Side-chain swaps in a nanobody against an Eggerthellaceae ABM domain-containing protein

The target, an ABM domain-containing protein from Eggerthellaceae (possibly one domain of it): MIKVVANHVVLESRIDEFLEAGRQMIEASSNDVGNVHYTLNKNVQRGNEFAIIEMWESQEALAAHMESDHFKKYAPLMGSMLVEEPAIDVYEEV

The starting nanobody: DVQLQASGGGSVQAGGSLRLSCVASQNINRFFYMGWYRQVPGSQRERVALIIFTNATYAGSVEGRFTISRDNAKNSIYLQMNNLKPEDSAVYYCRALGIRDYWGQGTQVTVSS

The two are predicted to dock like this:
Amino acid sequence: MIKVVANHVVLESRIDEFLEAGRQMIEASSNDVGNVHYTLNKNVQRGNEFAIIEMWESQEALAAHMESDHFKKYAPLMGSMLVEEPAIDVYEEV
Amino acid sequence: DVQLQASGGGSVQAGGSLRLSCVASQNINRFFYMGWYRQVPGSQRERVALIIFTNATYAGSVEGRFTISRDNAKNSIYLQMNNLKPEDSAVYYCRALGIRDYWGQGTQVTVSS
């Protein structure tokens, strides 16, 4: 079981546009083979920070997701609206 | 099991150009993003350019002079560096962030007055 936390610090003026792209990414990615969980989450303390929290059955499932058409479309779009590069951490359950 | 090989560094006079290359040992579509970073002795590495598929972003100090690009067929990214200045002198590292964080060995760029 692989867990991913991808934090996004979004340009304040582009939050609505970011959330719309994020909604489409979530909808498509939740249907990827081996996806257990894929949600977009607002930081309750910092309103311009949003984390995608993901759970995958395997590293192979995560790798396939990153090669998908929706990842290739929405990752660069969402990334274009950020203050800085996404902070992405990958975890294994202990 | 991913190797990144950076090349293209060297010595140039101010106003000159260099092109850096970074070749990955696997399909670069498997990375969340790739980029170029640089480090001068006594400082931390700083981001120079980042590319997420078709989206490129730059540090303010290099915007308009440097261009990052991506060639999926060659599993490569490039950094075209134009109008080089002495303050651009550094070791340049390529980075690929996938399931793990991968860094190349670095290539030295030296810009003389």

The site on the target combined helical residues (Q59, L62, A63, M66, E67, F71, K72, A75, P76, G79 and S80), strand residues (V4, I88 and V90) and a loop running from V83 to P86. It offered both hydrophobic surface and charged groups. The nanobody approached it with all three CDR loops and with framework residues Y37 and R47, which formed a hydrogen bond and a salt bridge, respectively, with target E85. Residues are numbered sequentially along each chain, not by an antibody scheme.

All structures and binding effects here were computed rather than measured, and they may be mistaken. Every swap was made in the nanobody, and each mutant was compared with the parent sequence, meaning the best design up to that point.

1. The first mutant carried N55->G in CDR2, where the asparagine had rested against target P76 and S80. It underperformed in silico and could not be placed reliably on the target, so the parent sequence was kept. Glycine has no side chain to cover that helical surface, and it may also have loosened the loop.

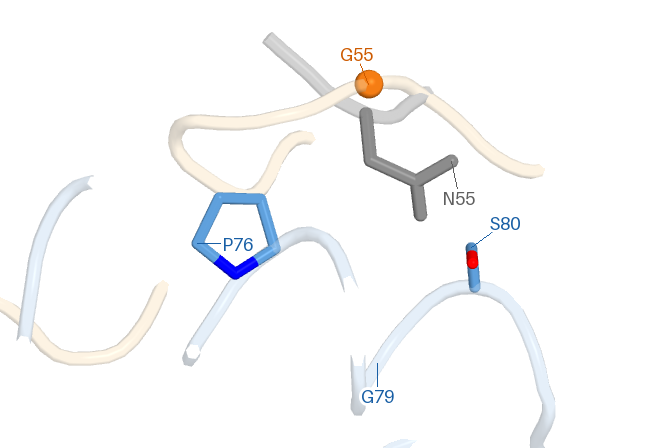
N55->G is laid onto the parent's pose near target P76, G79 and S80, with the old side chain gray, the new residue orange and target residues blue. Each close-up shows one of several predicted models, with close polar atoms joined by dashes; the discussion ignores those that don't recur across predictions.

2. T54->D in CDR2 was paired with L97->Q in CDR3. T54 had made no lasting contact, while L97 had leaned on target I88. The result was a large predicted gain, and both swaps entered the parent sequence. D54 still had no stable partner, and Q97 stayed against I88. Elsewhere, nanobody Y33 reached target I88 and nanobody I99 reached target V90. The loops may have settled more closely against the strands, but neither swap was tested alone, so neither can take the credit.

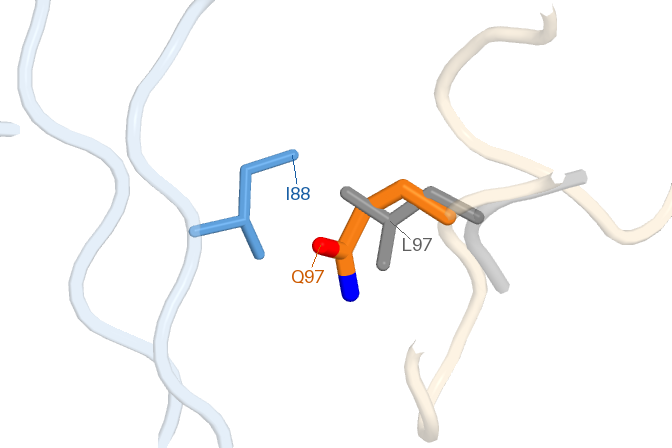
L97->Q is shown beside target I88.

3. F53->Q replaced a CDR2 ring that had lain against target F71, K72 and P76. This mutant came out ahead in the prediction and became the parent sequence. Q53 kept K72 and P76 but let go of F71. In CDR1, N29 met target E67, and F32 traded target F71 for L62. A flexible, neutral polar side chain may have suited the spot beside the charged K72 better than a bulky ring.

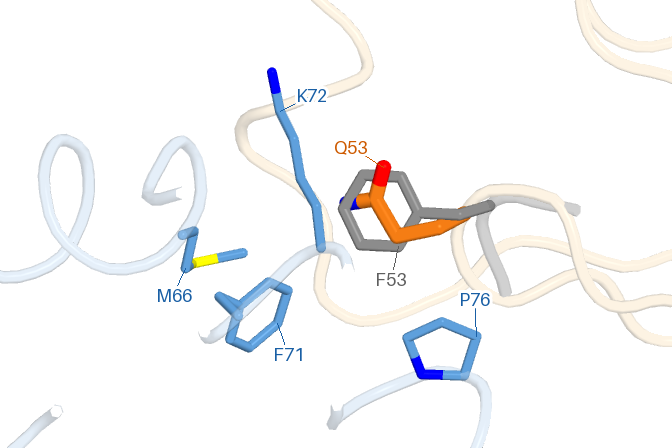
F53->Q is shown with target M66, F71, K72 and P76.

4. Nanobody F32, in CDR1, sat against the hydrophobic target residues L62, M66 and I88, and it was changed by F32->S. The calculation strongly disfavored the mutant, which was set aside. No dependable binding arrangement emerged, probably because a small, polar serine left that hydrophobic patch uncovered.

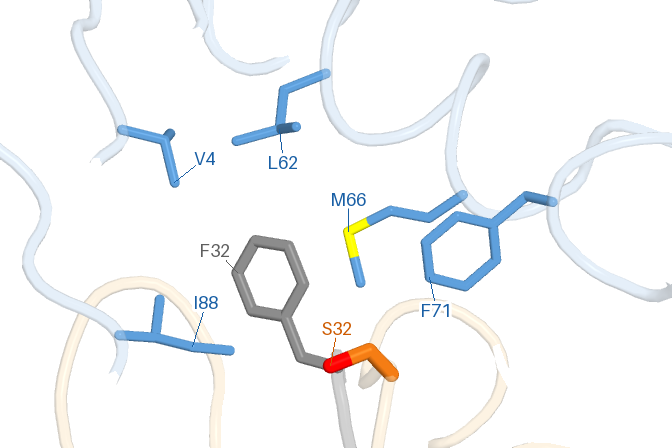
F32->S is overlaid on the parent's pose among target V4, L62, M66, F71 and I88.

5. F32->M put a flexible hydrophobic chain in place of the same ring, next to target L62, M66 and I88. This brought a large predicted loss, with no trustworthy model of the complex, and F32 stayed. Hydrophobicity alone was apparently not enough: the patch seemed to need the breadth and rigidity of an aromatic ring.

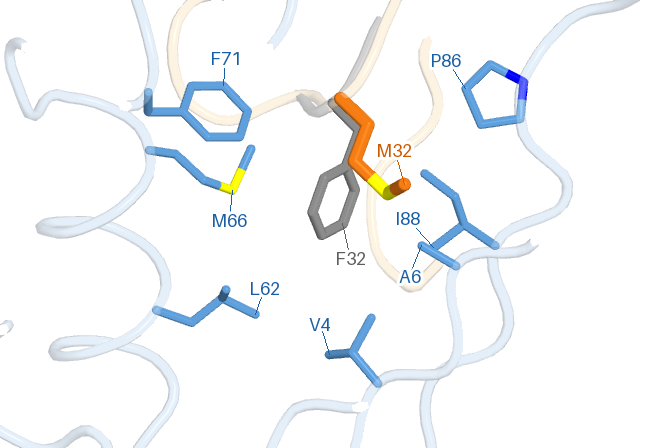
F32->M is overlaid on the parent's pose among target V4, A6, L62, M66, F71, P86 and I88.

6. Q53->D shortened and charged the CDR2 side chain that lay along target K72 and P76. The mutant came out far behind in the prediction, so glutamine remained. D53 only grazed those residues, although nanobody F32 regained target F71. An acid near a lysine can look attractive, but no salt bridge appeared. Aspartate was probably too short to cover this surface, and its charge costly to shield from water.

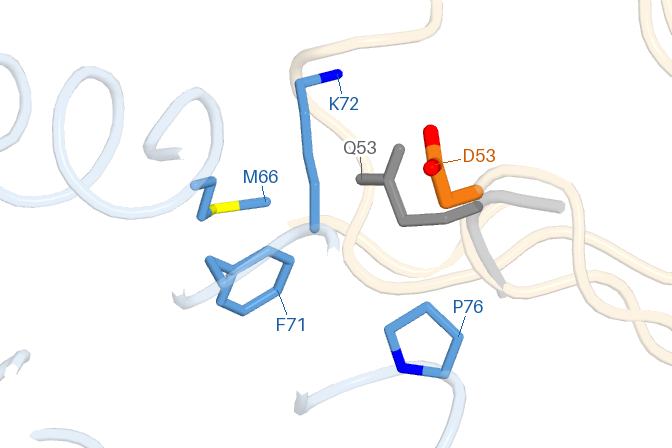
Q53->D is shown with target M66, F71, K72 and P76.

7. The next mutant combined F31->R in CDR1 with I52->V in CDR2. F31 had only brushed target M66, whereas I52 had nestled against target A75 and P76. The pair underperformed badly in silico and was dropped. The nanobody adopted a different pose, with R31 lying against target E85 and hydrogen-bonding to its backbone, and V52 meeting target Q59 and V90. These new contacts evidently did not make up for the original fit, though which swap caused the shift was unclear.

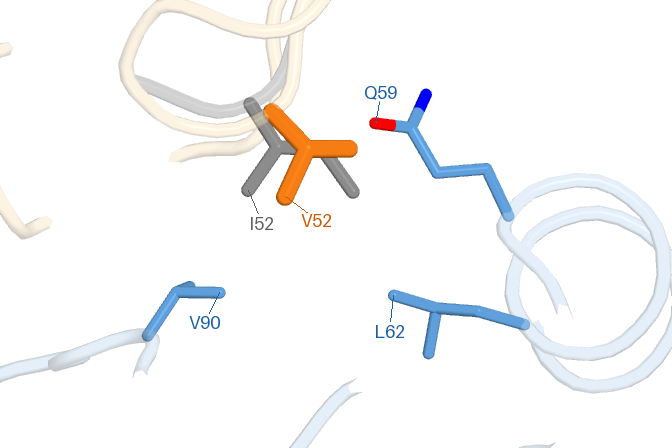
I52->V is shown with target Q59, L62 and V90, with the old nanobody laid onto the new pose.

8. In the parent sequence, R95 of CDR3 formed a salt bridge with target E85. R95->D reversed its charge. A large predicted loss followed, the model found no convincing placement, and arginine was retained. The swap removed an ion pair and probably added repulsion between two acids.

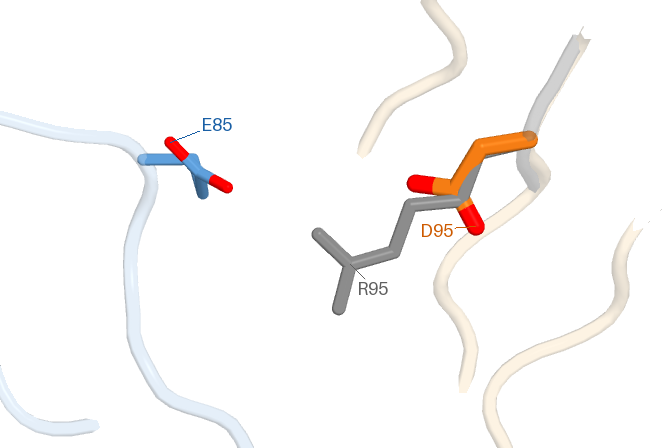
R95->D is overlaid on the parent's pose beside target E85.

9. N55->M lengthened a CDR2 side chain that by then touched only target P76. The mutant outperformed the parent sequence in silico and replaced it. M55 extended across target P76, G79 and S80. Because G79 has no side chain, it leaves the helix surface open, and a long nonpolar chain could plausibly lie there. The same need for reach would explain the predicted loss with glycine at position 55.

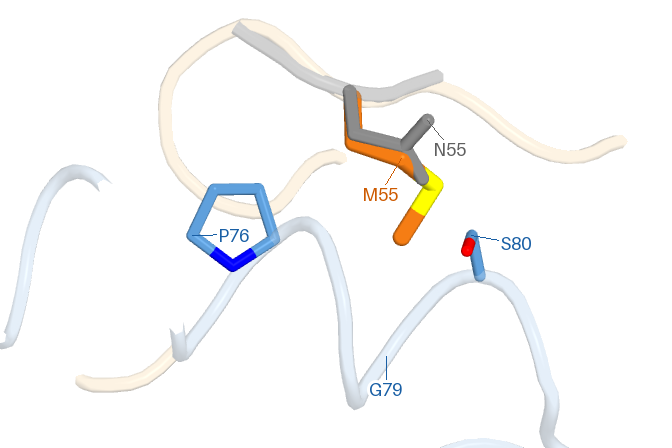
N55->M is shown against target P76, G79 and S80.

10. I99->L moved the branch point of a CDR3 side chain that contacted target Q59, L62 and V90. The prediction came out about level, and the parent sequence stood. L99 kept only Q59. The lost contacts carried no evident cost, which suggested that the exact fit here mattered less than at position 32.

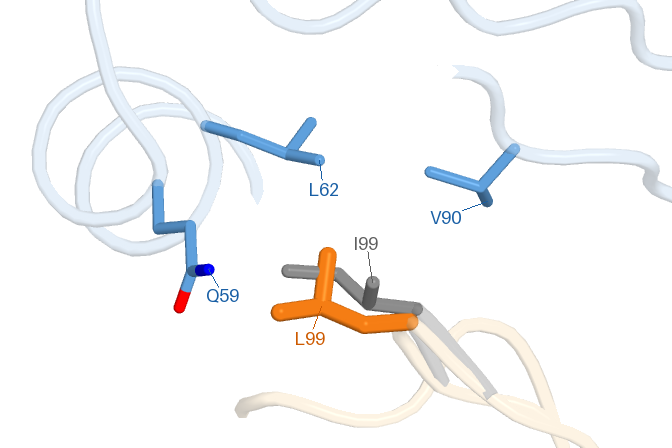
I99->L is shown with target Q59, L62 and V90.

11. F32->S in CDR1 was combined with L50->P in CDR2. F32 at this stage touched target L62, M66, F71 and I88, and L50 flanked target E85. This mutant was heavily disfavored by the calculation and was discarded, its position on the target unresolved. Proline may have distorted the backbone, but F32->S had already caused a large predicted loss alone, so the effect of L50->P could not be separated.

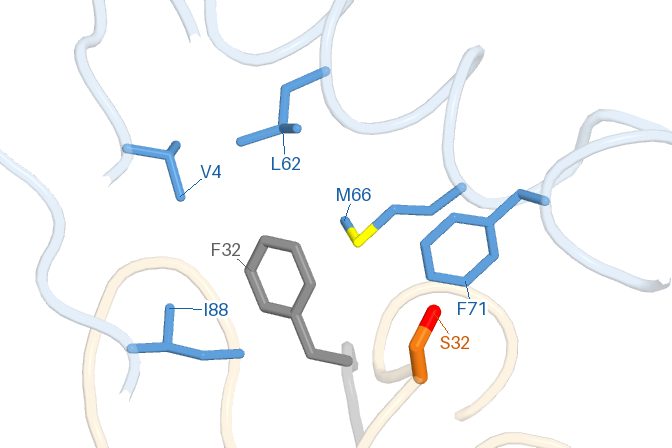
F32->S is overlaid on the parent's pose with target V4, L62, M66, F71 and I88.

12. R95->H put an imidazole ring where the arginine had paired with target E85. The mutant fell far behind in the prediction, gave no reliable complex and was not kept. Histidine is shorter and mostly uncharged at neutral pH, so it probably could not sustain the salt bridge.

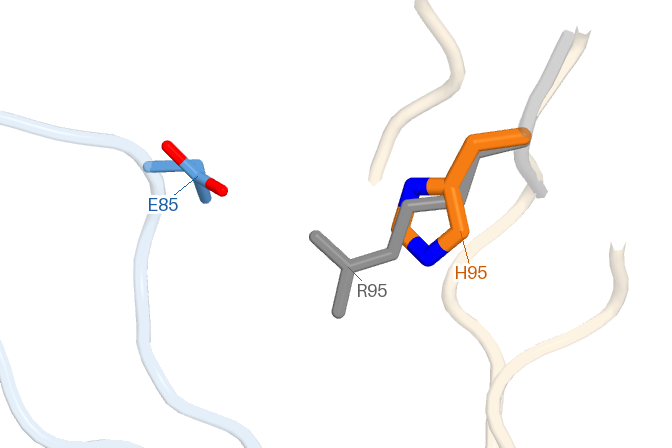
R95->H is overlaid on the parent's pose next to target E85.

13. R30->H in CDR1 came together with D54->G in CDR2. R30 had rested on target A63, and D54 had skimmed target P76. The calculation showed no clear preference, so neither swap was carried forward. H30 kept A63 and added both side-by-side contact and a hydrogen bond with target E67, to which nanobody N27 also hydrogen-bonded. G54 had no persistent contact. Either both positions were tolerant or their effects cancelled.

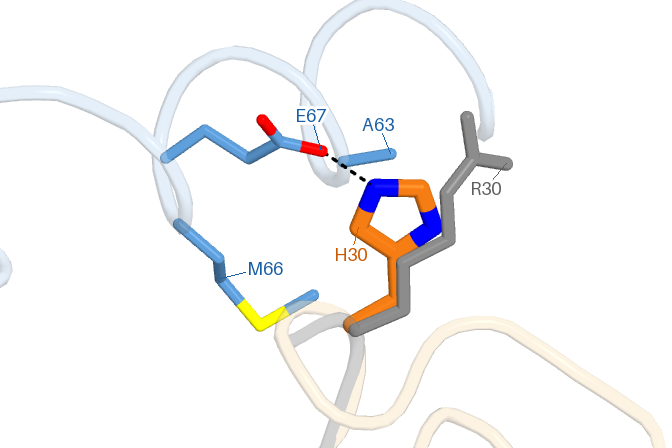
R30->H is shown with target A63, M66 and E67.

14. M55->V and R95->Y altered both the CDR2 methionine that covered target P76, G79 and S80 and the CDR3 arginine that paired with target E85. Together they produced a large predicted loss and no credible docked structure, leaving the parent sequence unchanged. Valine has less reach than methionine, and tyrosine has no positive charge. Either could have contributed, although the other swaps at position 95 suggested that losing the arginine was enough.

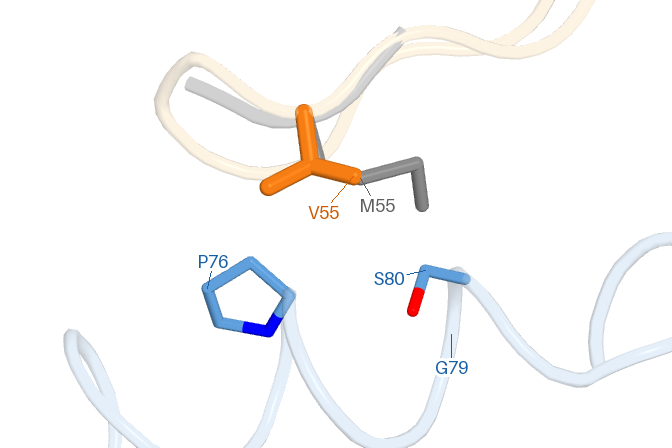
M55->V is overlaid on the parent's pose by target P76, G79 and S80.

15. Y33, in CDR1, lay against target E85, P86 and I88 and hydrogen-bonded to the backbone of P86. The swap here was Y33->K. It underperformed by a wide margin in silico, with the binding mode left uncertain, and was rejected. Lysine offered a charge opposite to that of E85, but it probably could not replace a flat ring resting on the proline and isoleucine.

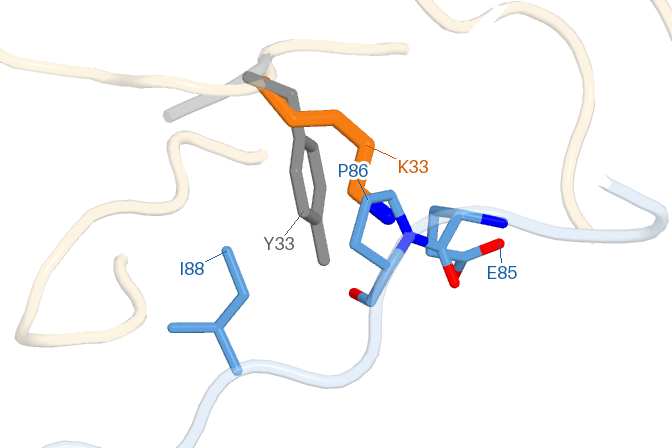
Y33->K is overlaid on the parent's pose with target E85, P86 and I88.

16. Y33->H placed a smaller aromatic ring at the position facing target E85, P86 and I88. The calculation strongly disfavored it and did not settle on a reliable pose, so tyrosine stayed. Taken with the lysine mutant, this suggested a need for tyrosine's larger ring, perhaps along with the reach of its hydroxyl.

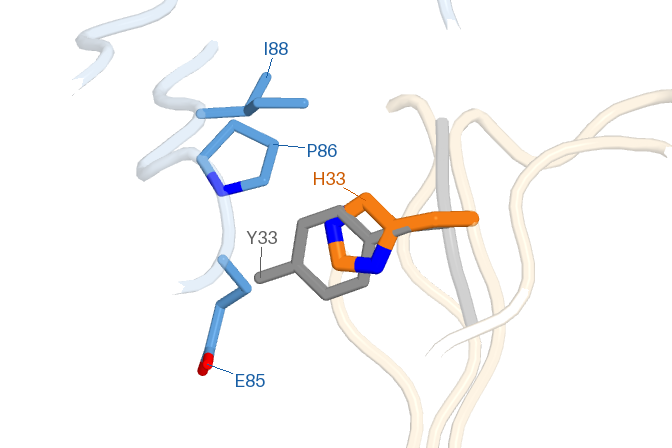
Y33->H is shown with target E85, P86 and I88.

17. R30->Y exchanged the CDR1 arginine beside target A63 for an aromatic residue. Predicted binding was essentially unchanged, and R30 was kept. Like histidine before it, Y30 touched target A63 and E67 and hydrogen-bonded to E67. An added hydrogen bond need not help, perhaps because an exposed glutamate is already well satisfied by water.

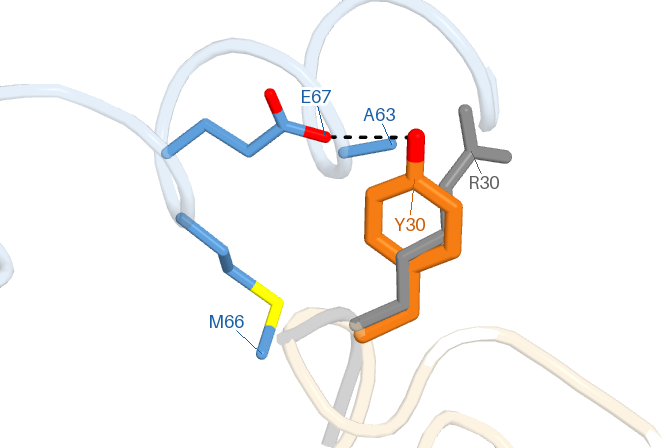
R30->Y is shown with target A63, M66 and E67.

18. R95->M substituted a long, uncharged chain for the CDR3 partner of target E85. The mutant came out far behind in the prediction, could not be positioned with confidence and was left aside. Length alone did not suffice, which pointed to arginine's charged, hydrogen-bonding tip as the important feature.

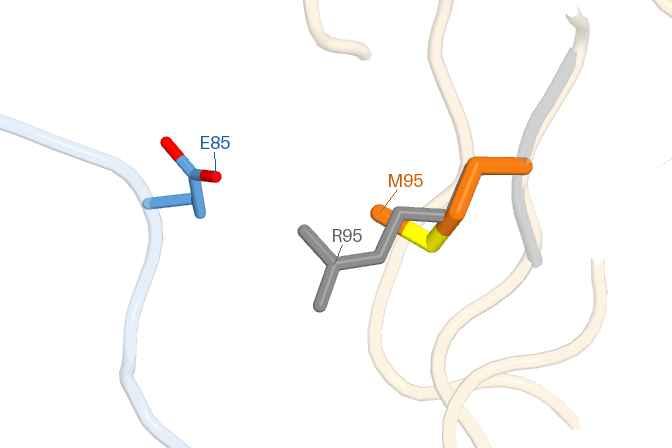
R95->M is overlaid on the parent's pose near target E85.

19. F32->W enlarged the CDR1 ring that sat among target L62, M66, F71 and I88. This gave a predicted gain, and the mutant became the parent sequence. W32 kept those contacts and also reached target V4 and V90. Nanobody N27 gained a hydrogen bond to target E67, while nanobody Y33 lost touch with target I88. The broad indole probably filled the patch more completely, consistent with the predicted losses for serine and methionine.

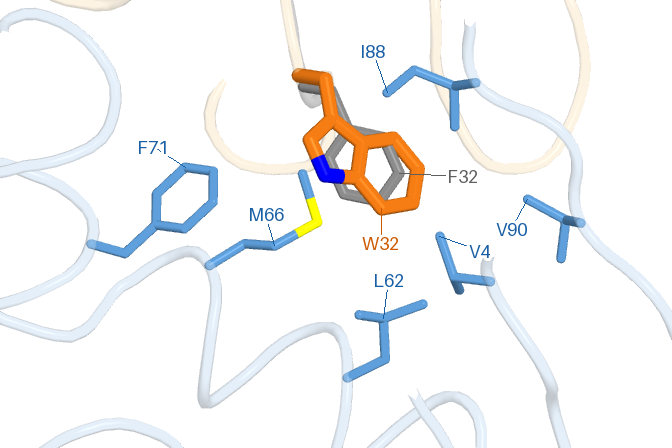
F32->W is shown among target V4, L62, M66, F71, I88 and V90.

The best design overall carried F32->W, F53->Q, T54->D, N55->M and L97->Q. It far outperformed the starting nanobody in silico, and its interface was modelled with confidence.

Its sequence: DVQLQASGGGSVQAGGSLRLSCVASQNINRFWYMGWYRQVPGSQRERVALIIQDMATYAGSVEGRFTISRDNAKNSIYLQMNNLKPEDSAVYYCRAQGIRDYWGQGTQVTVSS

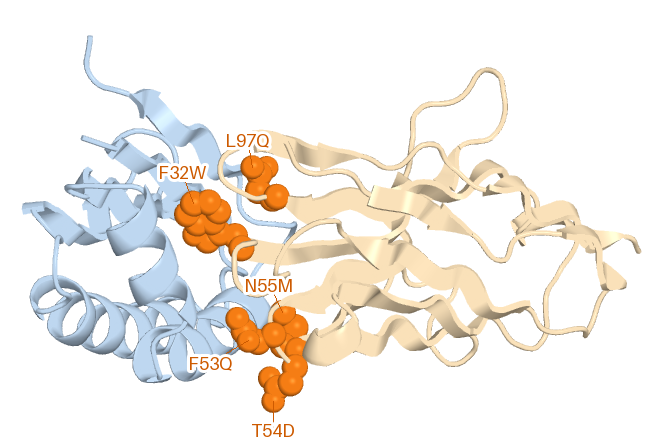
The whole final complex is shown with the target pale blue, the nanobody pale orange and the side chains that differ from the start as orange spheres.

Against this target, the predictions favored two main anchors. One was a large aromatic residue at nanobody position 32, with tryptophan the best tried, covering the hydrophobic patch of target V4, L62, M66, F71, I88 and V90. The other was a cluster around target E85, with arginine at nanobody position 95 for the salt bridge and tyrosine at 33 against E85 and P86. Nanobody Y37, R47 and L50 completed that cluster, although none was tested alone.

Along the target helix from K72 to S80, the calculation favored a neutral glutamine at nanobody position 53 and a long methionine at 55, with I52 retained against target A75 and P76. D54 and Q97 were favored as a pair. Positions 30 and 99 tolerated the swaps tried, and extra hydrogen bonds to target E67 did not by themselves bring a predicted gain.

The predictions argued against non-aromatic side chains at 32, lysine or histidine at 33, aspartate at 53, glycine at 55, the F31->R and I52->V combination, and giving up the arginine at 95.